The target is an L,D-TPase catalytic domain-containing protein from the Terrabacteria group, and the binder is an antibody Fv.

Target sequence, possibly one domain of the protein: MISGGMEVEVAEDEPWIDVDLSDQMVYAYVGRELVNSFLVSTGTWRTPTVTGQYRIYVKYRYTDMAGPGYYLPDVPYTMYFYKGYGLHGTYWHNNFGTPMSHGCINLRTEDAAWLFDFASVGTLVNIHD

Starting antibody: VH: QVQLVQSGAEVKKPGASVKVSCKAFGYTFTNYALHWVRQAPGQGLEWVGWILPSSGRTRYAQKFQGRVTMTRDTSISTAYMELSRLRSDDTAVYYCARILPEDDDHNESWGQGTMVTVSS VL: DIQMTQSPSSVSASVGDRVTIACQASQYIDDYLNWYQQRPGKAPQLLIYAASDLASGVPSRFSGSGSGTDFTLTINSLQPEDFATYYCQQYNGRSFTFGGGTKLEIK

In silico complex, binder last:
Amino acid sequence: MISGGMEVEVAEDEPWIDVDLSDQMVYAYVGRELVNSFLVSTGTWRTPTVTGQYRIYVKYRYTDMAGPGYYLPDVPYTMYFYKGYGLHGTYWHNNFGTPMSHGCINLRTEDAAWLFDFASVGTLVNIHD
Amino acid sequence: QVQLVQSGAEVKKPGASVKVSCKAFGYTFTNYALHWVRQAPGQGLEWVGWILPSSGRTRYAQKFQGRVTMTRDTSISTAYMELSRLRSDDTAVYYCARILPEDDDHNESWGQGTMVTVSS
Amino acid sequence: DIQMTQSPSSVSASVGDRVTIACQASQYIDDYLNWYQQRPGKAPQLLIYAASDLASGVPSRFSGSGSGTDFTLTINSLQPEDFATYYCQQYNGRSFTFGGGTKLEIK
């Protein structure tokens, strides 16, 4: 399967996640079947979301996030896939469809909850323009 | 303009409880954690805990576990801190504060403080 | 909890002096450290975030440095309004501990 100009190699029953930075959309697939989709907010031009193919390496129901001069306690439904980059719920803005983050993929909390139940450690995350 | 307005001074006896309120203006109350910080007369700042108004989730400094309860009412943009089993060393100014915000300006806001005096 | 040790506890200085205040964390906190100024009878105000970045409206005579466990706040050419108490605060752990404070008094 080709997504974002990249070959996505998954089994017929394999759940995986496709992130379209241009559309600000996350798509949930099982094999070739689209199961769900969400409007999201990814990294700004100054702090862009990385592209490529990654696998979720850890999931937290709640985790703290910190950066320059900010601390976000108990960020819900966090799925890290590369270094400090992840998909997660968002209680601090509602500007979905607009790049706003420091590189993470911000979902509405209810959408992150669904994705958290859908995905496991090892789930492919394909991120493209 | 962001503003945090706290309830008035309280005088309490040892063993009583106190509940301080903090009403928020000028921002979306549910977007930011609200912290409570106290300062005994002539002493330093001491973090008590935070509440997330969006979920009602809390975290308390270990020193206050079991004696402090933080709540909120999102319909009136108001947070509360209740401290029970008061003793004389709980005498302090209690601040609510929106600190460490995730925004470009790093604009923190502190309430005016509420003096709580615990005396026999 | 991460303990923050601040020194000195007080400093006497004159207008125009350079003053340096130290803050040490009990464990590694990267650059997740703030500095606050508190004038008598007022709530604290943020001066420095991320160890070295000036908050909005803070004069350039204030600077912060350090990372890991050892941090400093420097005030170049003290002004009359700088006589206050200064606190460091860490935000790398699950609690937000403050240093004990440094009272800066006029000599």

The site spans a stretch of strands and loops from Tyr62 to Asp74, together with loop residues Tyr91, Trp92, His93 and His102. Target residues carry no prefix, while H: and L: mark the antibody's heavy and light chains. Numbering is sequential along each chain.

All structures and binding outcomes here are computational estimates, with no measurement behind them. Each mutant is compared with the parent sequence, the best design so far.

Swapping H: leucine 52 to phenylalanine gives a mutant predicted to bind much more weakly. In CDR-H2, the leucine rests against Pro73 and Tyr91. Phenylalanine leaves no reliable model of the complex, so crowding by the larger ring is only an inference.

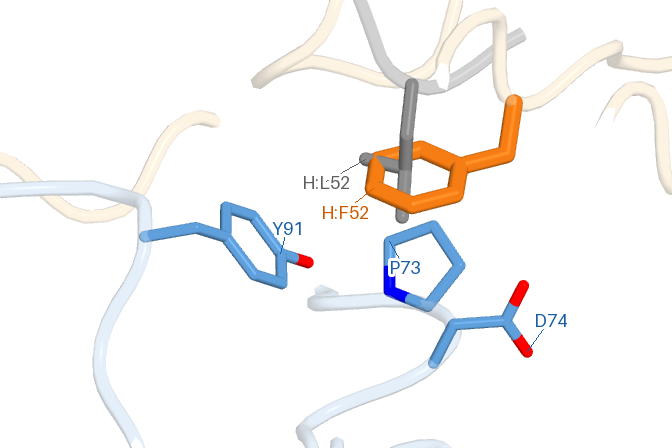
H: leucine 52 to phenylalanine, with the old side chain gray, the new one orange, and target Pro73, Asp74 and Tyr91 blue. The close-ups each come from a single predicted structure, whose polar contacts are dashed; the text follows the consensus of the predictions, so the two can differ.

With H: glutamate 102 to leucine, predicted binding is about the same. This CDR-H3 glutamate lies against Tyr70 and Leu72 and hydrogen-bonds to target His102. Leucine gives up the bond but reaches Trp92, apparently an even trade, and the parent sequence stays.

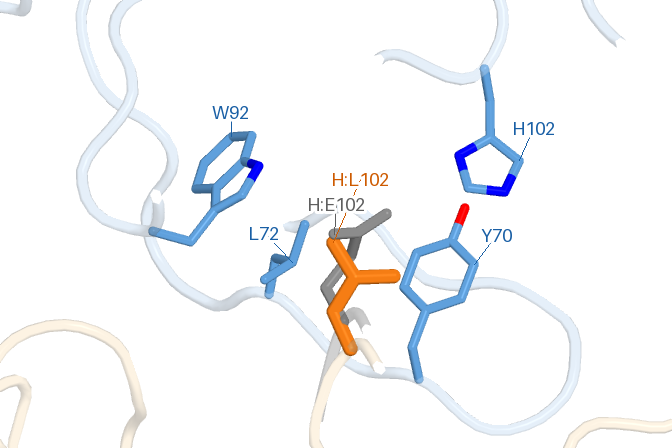
H: glutamate 102 to leucine, with target Tyr70, Leu72, Trp92 and His102.

The mutant H: glutamate 102 to phenylalanine is predicted to bind more tightly. It too loses the hydrogen bond, but its ring meets Tyr70, Leu72, Trp92 and target His102. A broad nonpolar face probably suits this largely aromatic patch better than a carboxylate does. This becomes the parent sequence.

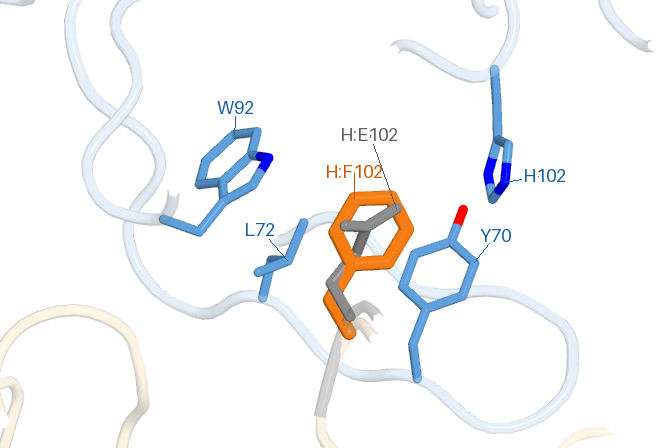
H: glutamate 102 to phenylalanine, among target Tyr70, Leu72, Trp92 and His102.

After the swap of L: phenylalanine 96 to valine, the antibody is predicted to bind more tightly. Both side chains touch Tyr71 from CDR-L3. Elsewhere, L:Tyr91 gains contact with Tyr70 and H:Arg57 settles against Asp74, while H:Leu100 and H:His106 draw back from Gly69. The smaller residue may let the interface reseat, though the contacts do not establish why that helps. Valine is carried forward alongside H:Phe102.

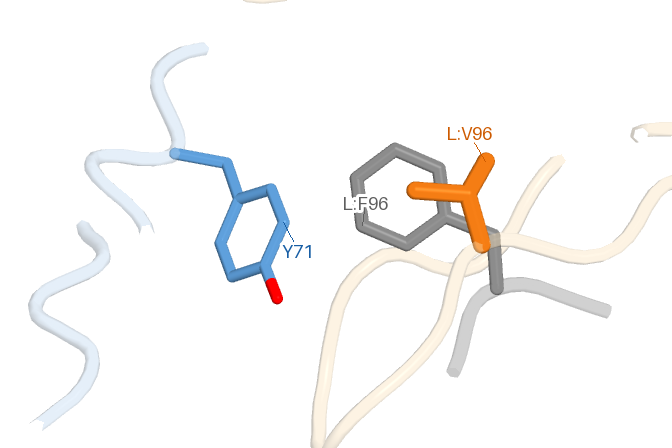
L: phenylalanine 96 to valine, beside target Tyr71.

Changing H: leucine 100 to aspartate yields a mutant expected to bind far more weakly. The CDR-H3 leucine lies against Tyr70 and Tyr71, and its backbone hydrogen-bonds to that of Tyr71. Aspartate holds no lasting contact, and L:Val96 also loses Tyr71, although H:His106 gains a hydrogen bond to the Gly69 backbone. Burying a charge against these rings is probably costly.

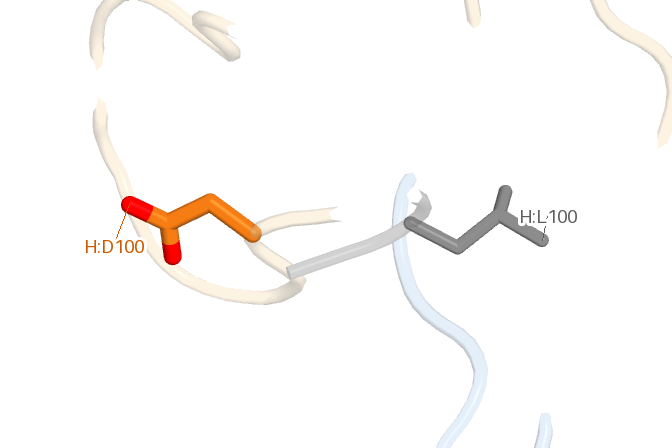
H: leucine 100 to aspartate, with the old binder laid onto the new pose and no target residue near enough to draw.

Swapping L: alanine 50 to glycine leaves predicted binding essentially unchanged. The CDR-L2 alanine touches Pro68, whereas glycine only grazes Pro68 and Gly69. The methyl group seems to contribute little, and the swap is not kept.

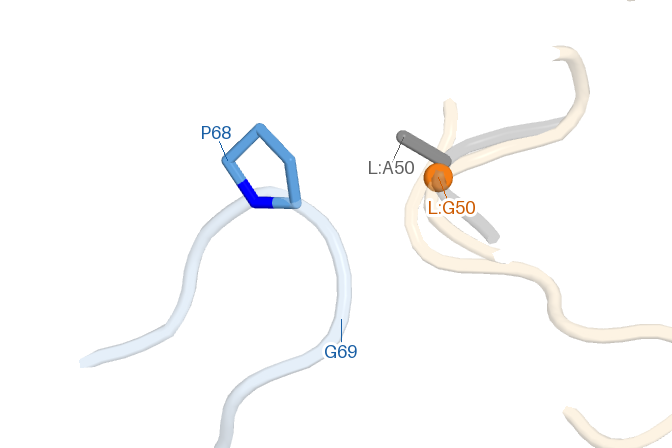
L: alanine 50 to glycine, near target Pro68 and Gly69.

With H: leucine 52 to tyrosine, the antibody is predicted to bind much more weakly. Leucine's fit against Pro73 and Tyr91 again gives way to a complex that cannot be modelled with confidence. Since both aromatic swaps fare alike, ring size or shape is a likelier cause than the hydroxyl.

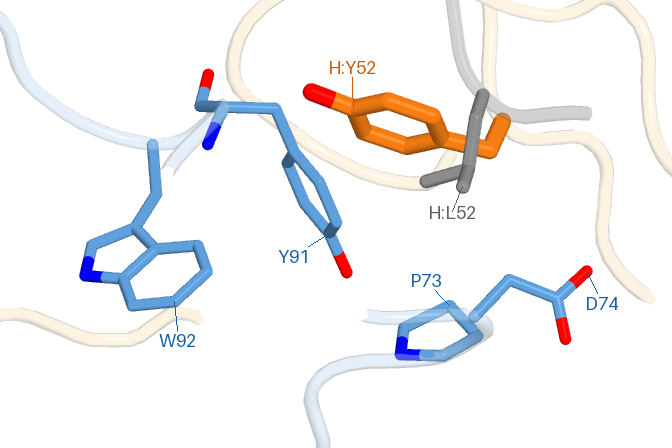
H: leucine 52 to tyrosine, with target Pro73, Asp74, Tyr91 and Trp92.

The mutant H: phenylalanine 102 to isoleucine is predicted to bind about as tightly as the parent sequence. Isoleucine keeps the same partners, and L:Tyr91 gains contact with Tyr71. Aromaticity therefore seems unnecessary. Nonpolar coverage of the whole patch may matter more, since leucine, tested in the starting antibody, misses target His102 and brings no gain. Phenylalanine stays.

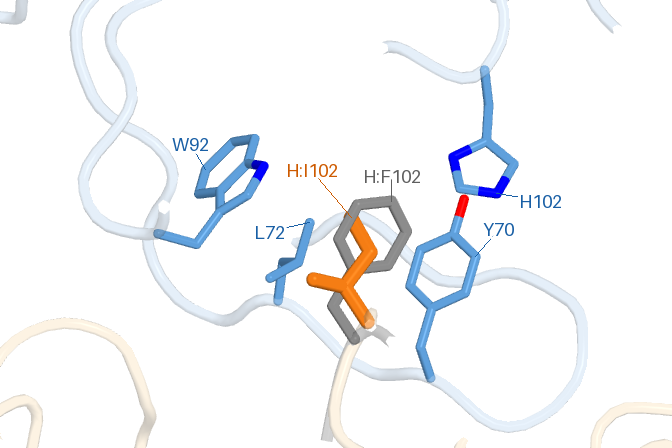
H: phenylalanine 102 to isoleucine, among target Tyr70, Leu72, Trp92 and His102.

Changing H: asparagine 31 to methionine makes little difference to predicted binding. From CDR-H1, asparagine touches Trp92, and methionine extends to His93 and Asn94 as well. Ordering a flexible side chain may offset the added contact. Asparagine is retained.

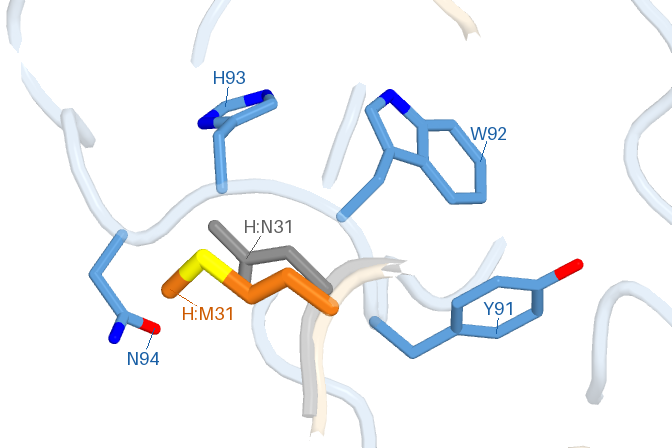
H: asparagine 31 to methionine, beside target Tyr91, Trp92, His93 and Asn94.

For H: histidine 106 to leucine, computed binding is again much the same. The CDR-H3 histidine only brushes Pro68 and Gly69. Leucine sits more firmly on Gly69, but H:Arg57 loses its close packing with Asp74. These small changes may cancel, and the parent sequence stands.

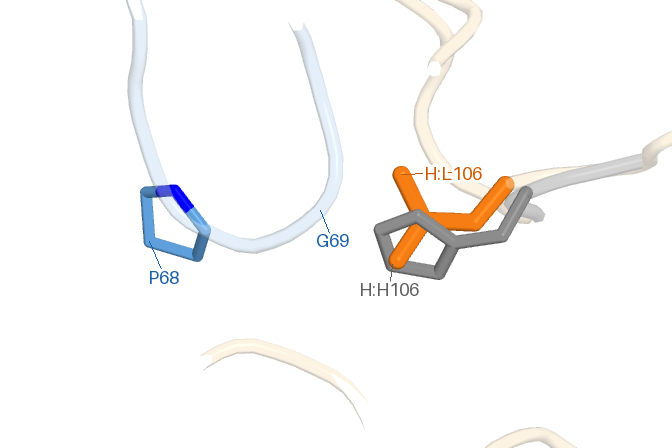
H: histidine 106 to leucine, near target Pro68 and Gly69.

The swap of L: glycine 93 to leucine produces a mutant predicted to bind far more weakly. This CDR-L3 glycine skims Asp64 and Tyr71, while leucine makes only faint contacts with Tyr71, Leu72, Pro73, Tyr91 and Trp92. Such light contacts do not explain the loss. The loop may need glycine's small size or backbone freedom.

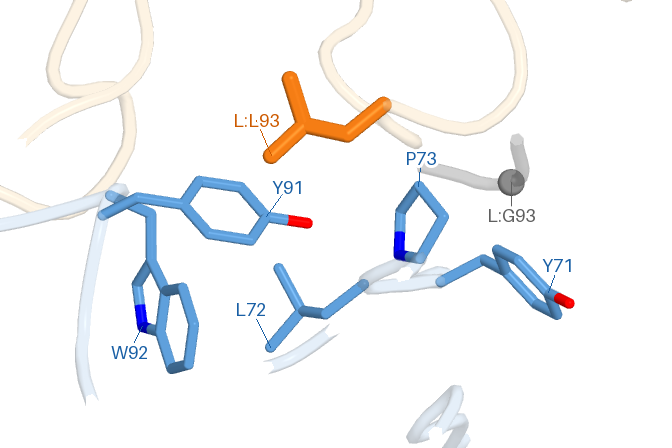
L: glycine 93 to leucine, with the old binder laid onto the new pose, near target Tyr71, Leu72, Pro73, Tyr91 and Trp92.

With H: arginine 59 to threonine, the antibody is expected to bind much more weakly. The CDR-H2 arginine forms salt bridges with Asp64 and Asp74 and hydrogen-bonds to Tyr71. Short, neutral threonine finds no stable partner, and the antibody shifts: H:Trp50 loses Asp74, L:Tyr91 loses Ala66, and L:Val96 loses Tyr71. A new salt bridge from L:Arg94 to Asp64 apparently cannot compensate.

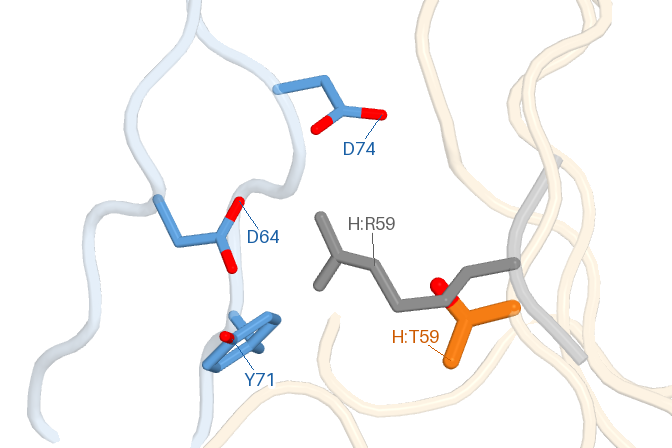
H: arginine 59 to threonine, with target Asp64, Tyr71 and Asp74.

The mutant H: arginine 57 to aspartate is predicted to bind far more weakly. Also in CDR-H2, this arginine leans on Tyr62 and forms a salt bridge with Asp74. The mutant has no dependable bound arrangement, but losing that bridge and bringing like charges together is a plausible cause.

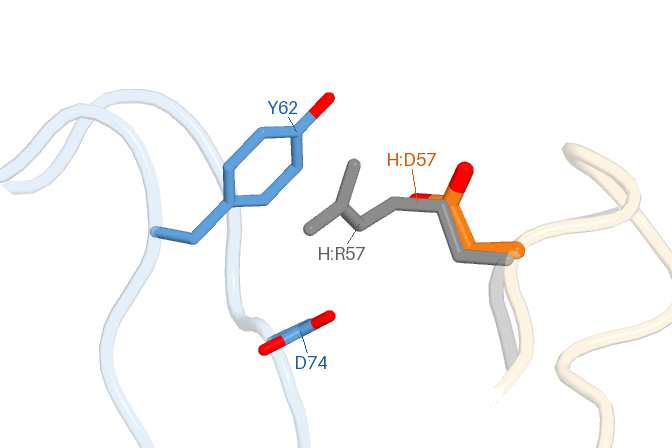
H: arginine 57 to aspartate, with the mutant laid onto the earlier design's pose, beside target Tyr62 and Asp74.

Swapping L: valine 96 to leucine leaves predicted binding about level. Leucine still touches Tyr71. H:Leu100 regains Gly69, while the packing of H:Arg57 with Asp74 and of L:Tyr91 with Tyr70 is lost. Those contacts are thus unlikely to explain valine's earlier gain, which may instead come from removing the bulky ring. Valine stays.

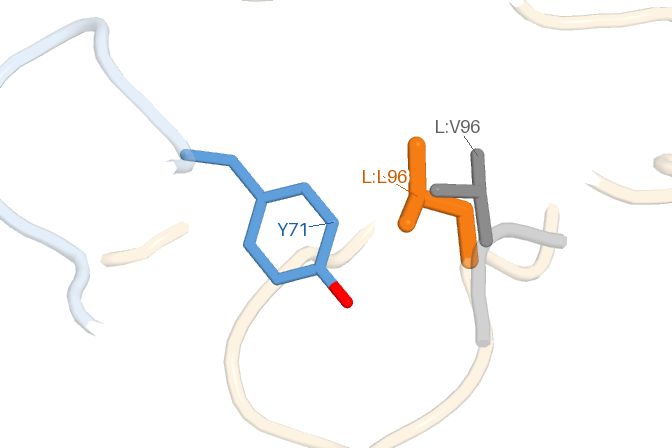
L: valine 96 to leucine, beside target Tyr71.

The best design combines H: glutamate 102 to phenylalanine with L: phenylalanine 96 to valine. Its interface is confidently modelled, and it is predicted to bind much more tightly than the starting antibody.

Final antibody: VH: QVQLVQSGAEVKKPGASVKVSCKAFGYTFTNYALHWVRQAPGQGLEWVGWILPSSGRTRYAQKFQGRVTMTRDTSISTAYMELSRLRSDDTAVYYCARILPFDDDHNESWGQGTMVTVSS VL: DIQMTQSPSSVSASVGDRVTIACQASQYIDDYLNWYQQRPGKAPQLLIYAASDLASGVPSRFSGSGSGTDFTLTINSLQPEDFATYYCQQYNGRSVTFGGGTKLEIK

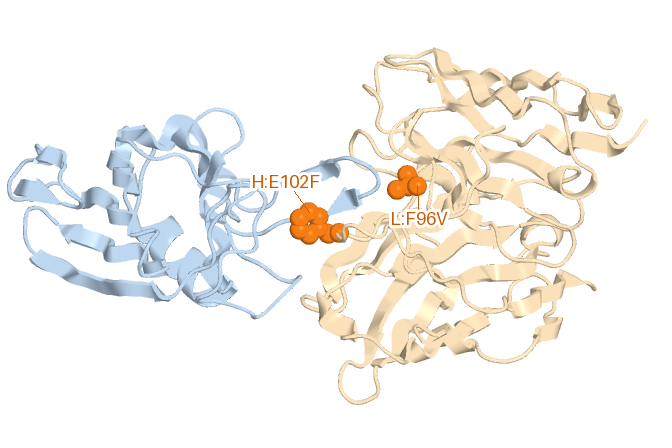
The whole final complex, with the target pale blue, the binder pale orange, and the changed side chains H:Phe102 and L:Val96 as orange spheres.

Against this target, the predictions favor positive charge facing Asp64 and Asp74, supplied by H:Arg57 and H:Arg59, and nonpolar side chains around the tyrosines. They favor leucine at H:100 against Tyr70 and Tyr71, phenylalanine or isoleucine at H:102 reaching Trp92 and target His102, and valine or leucine at L:96 beside Tyr71. H:Trp50, L:Tyr32, L:Tyr49 and L:Tyr91 also line the modelled interface, though no swap tests them, and the swaps at H:31, H:106 and L:50 matter little. The predictions argue against replacing either arginine as tried here, putting aspartate at H:100, exchanging H:Leu52 for an aromatic ring, or adding bulk at L:Gly93.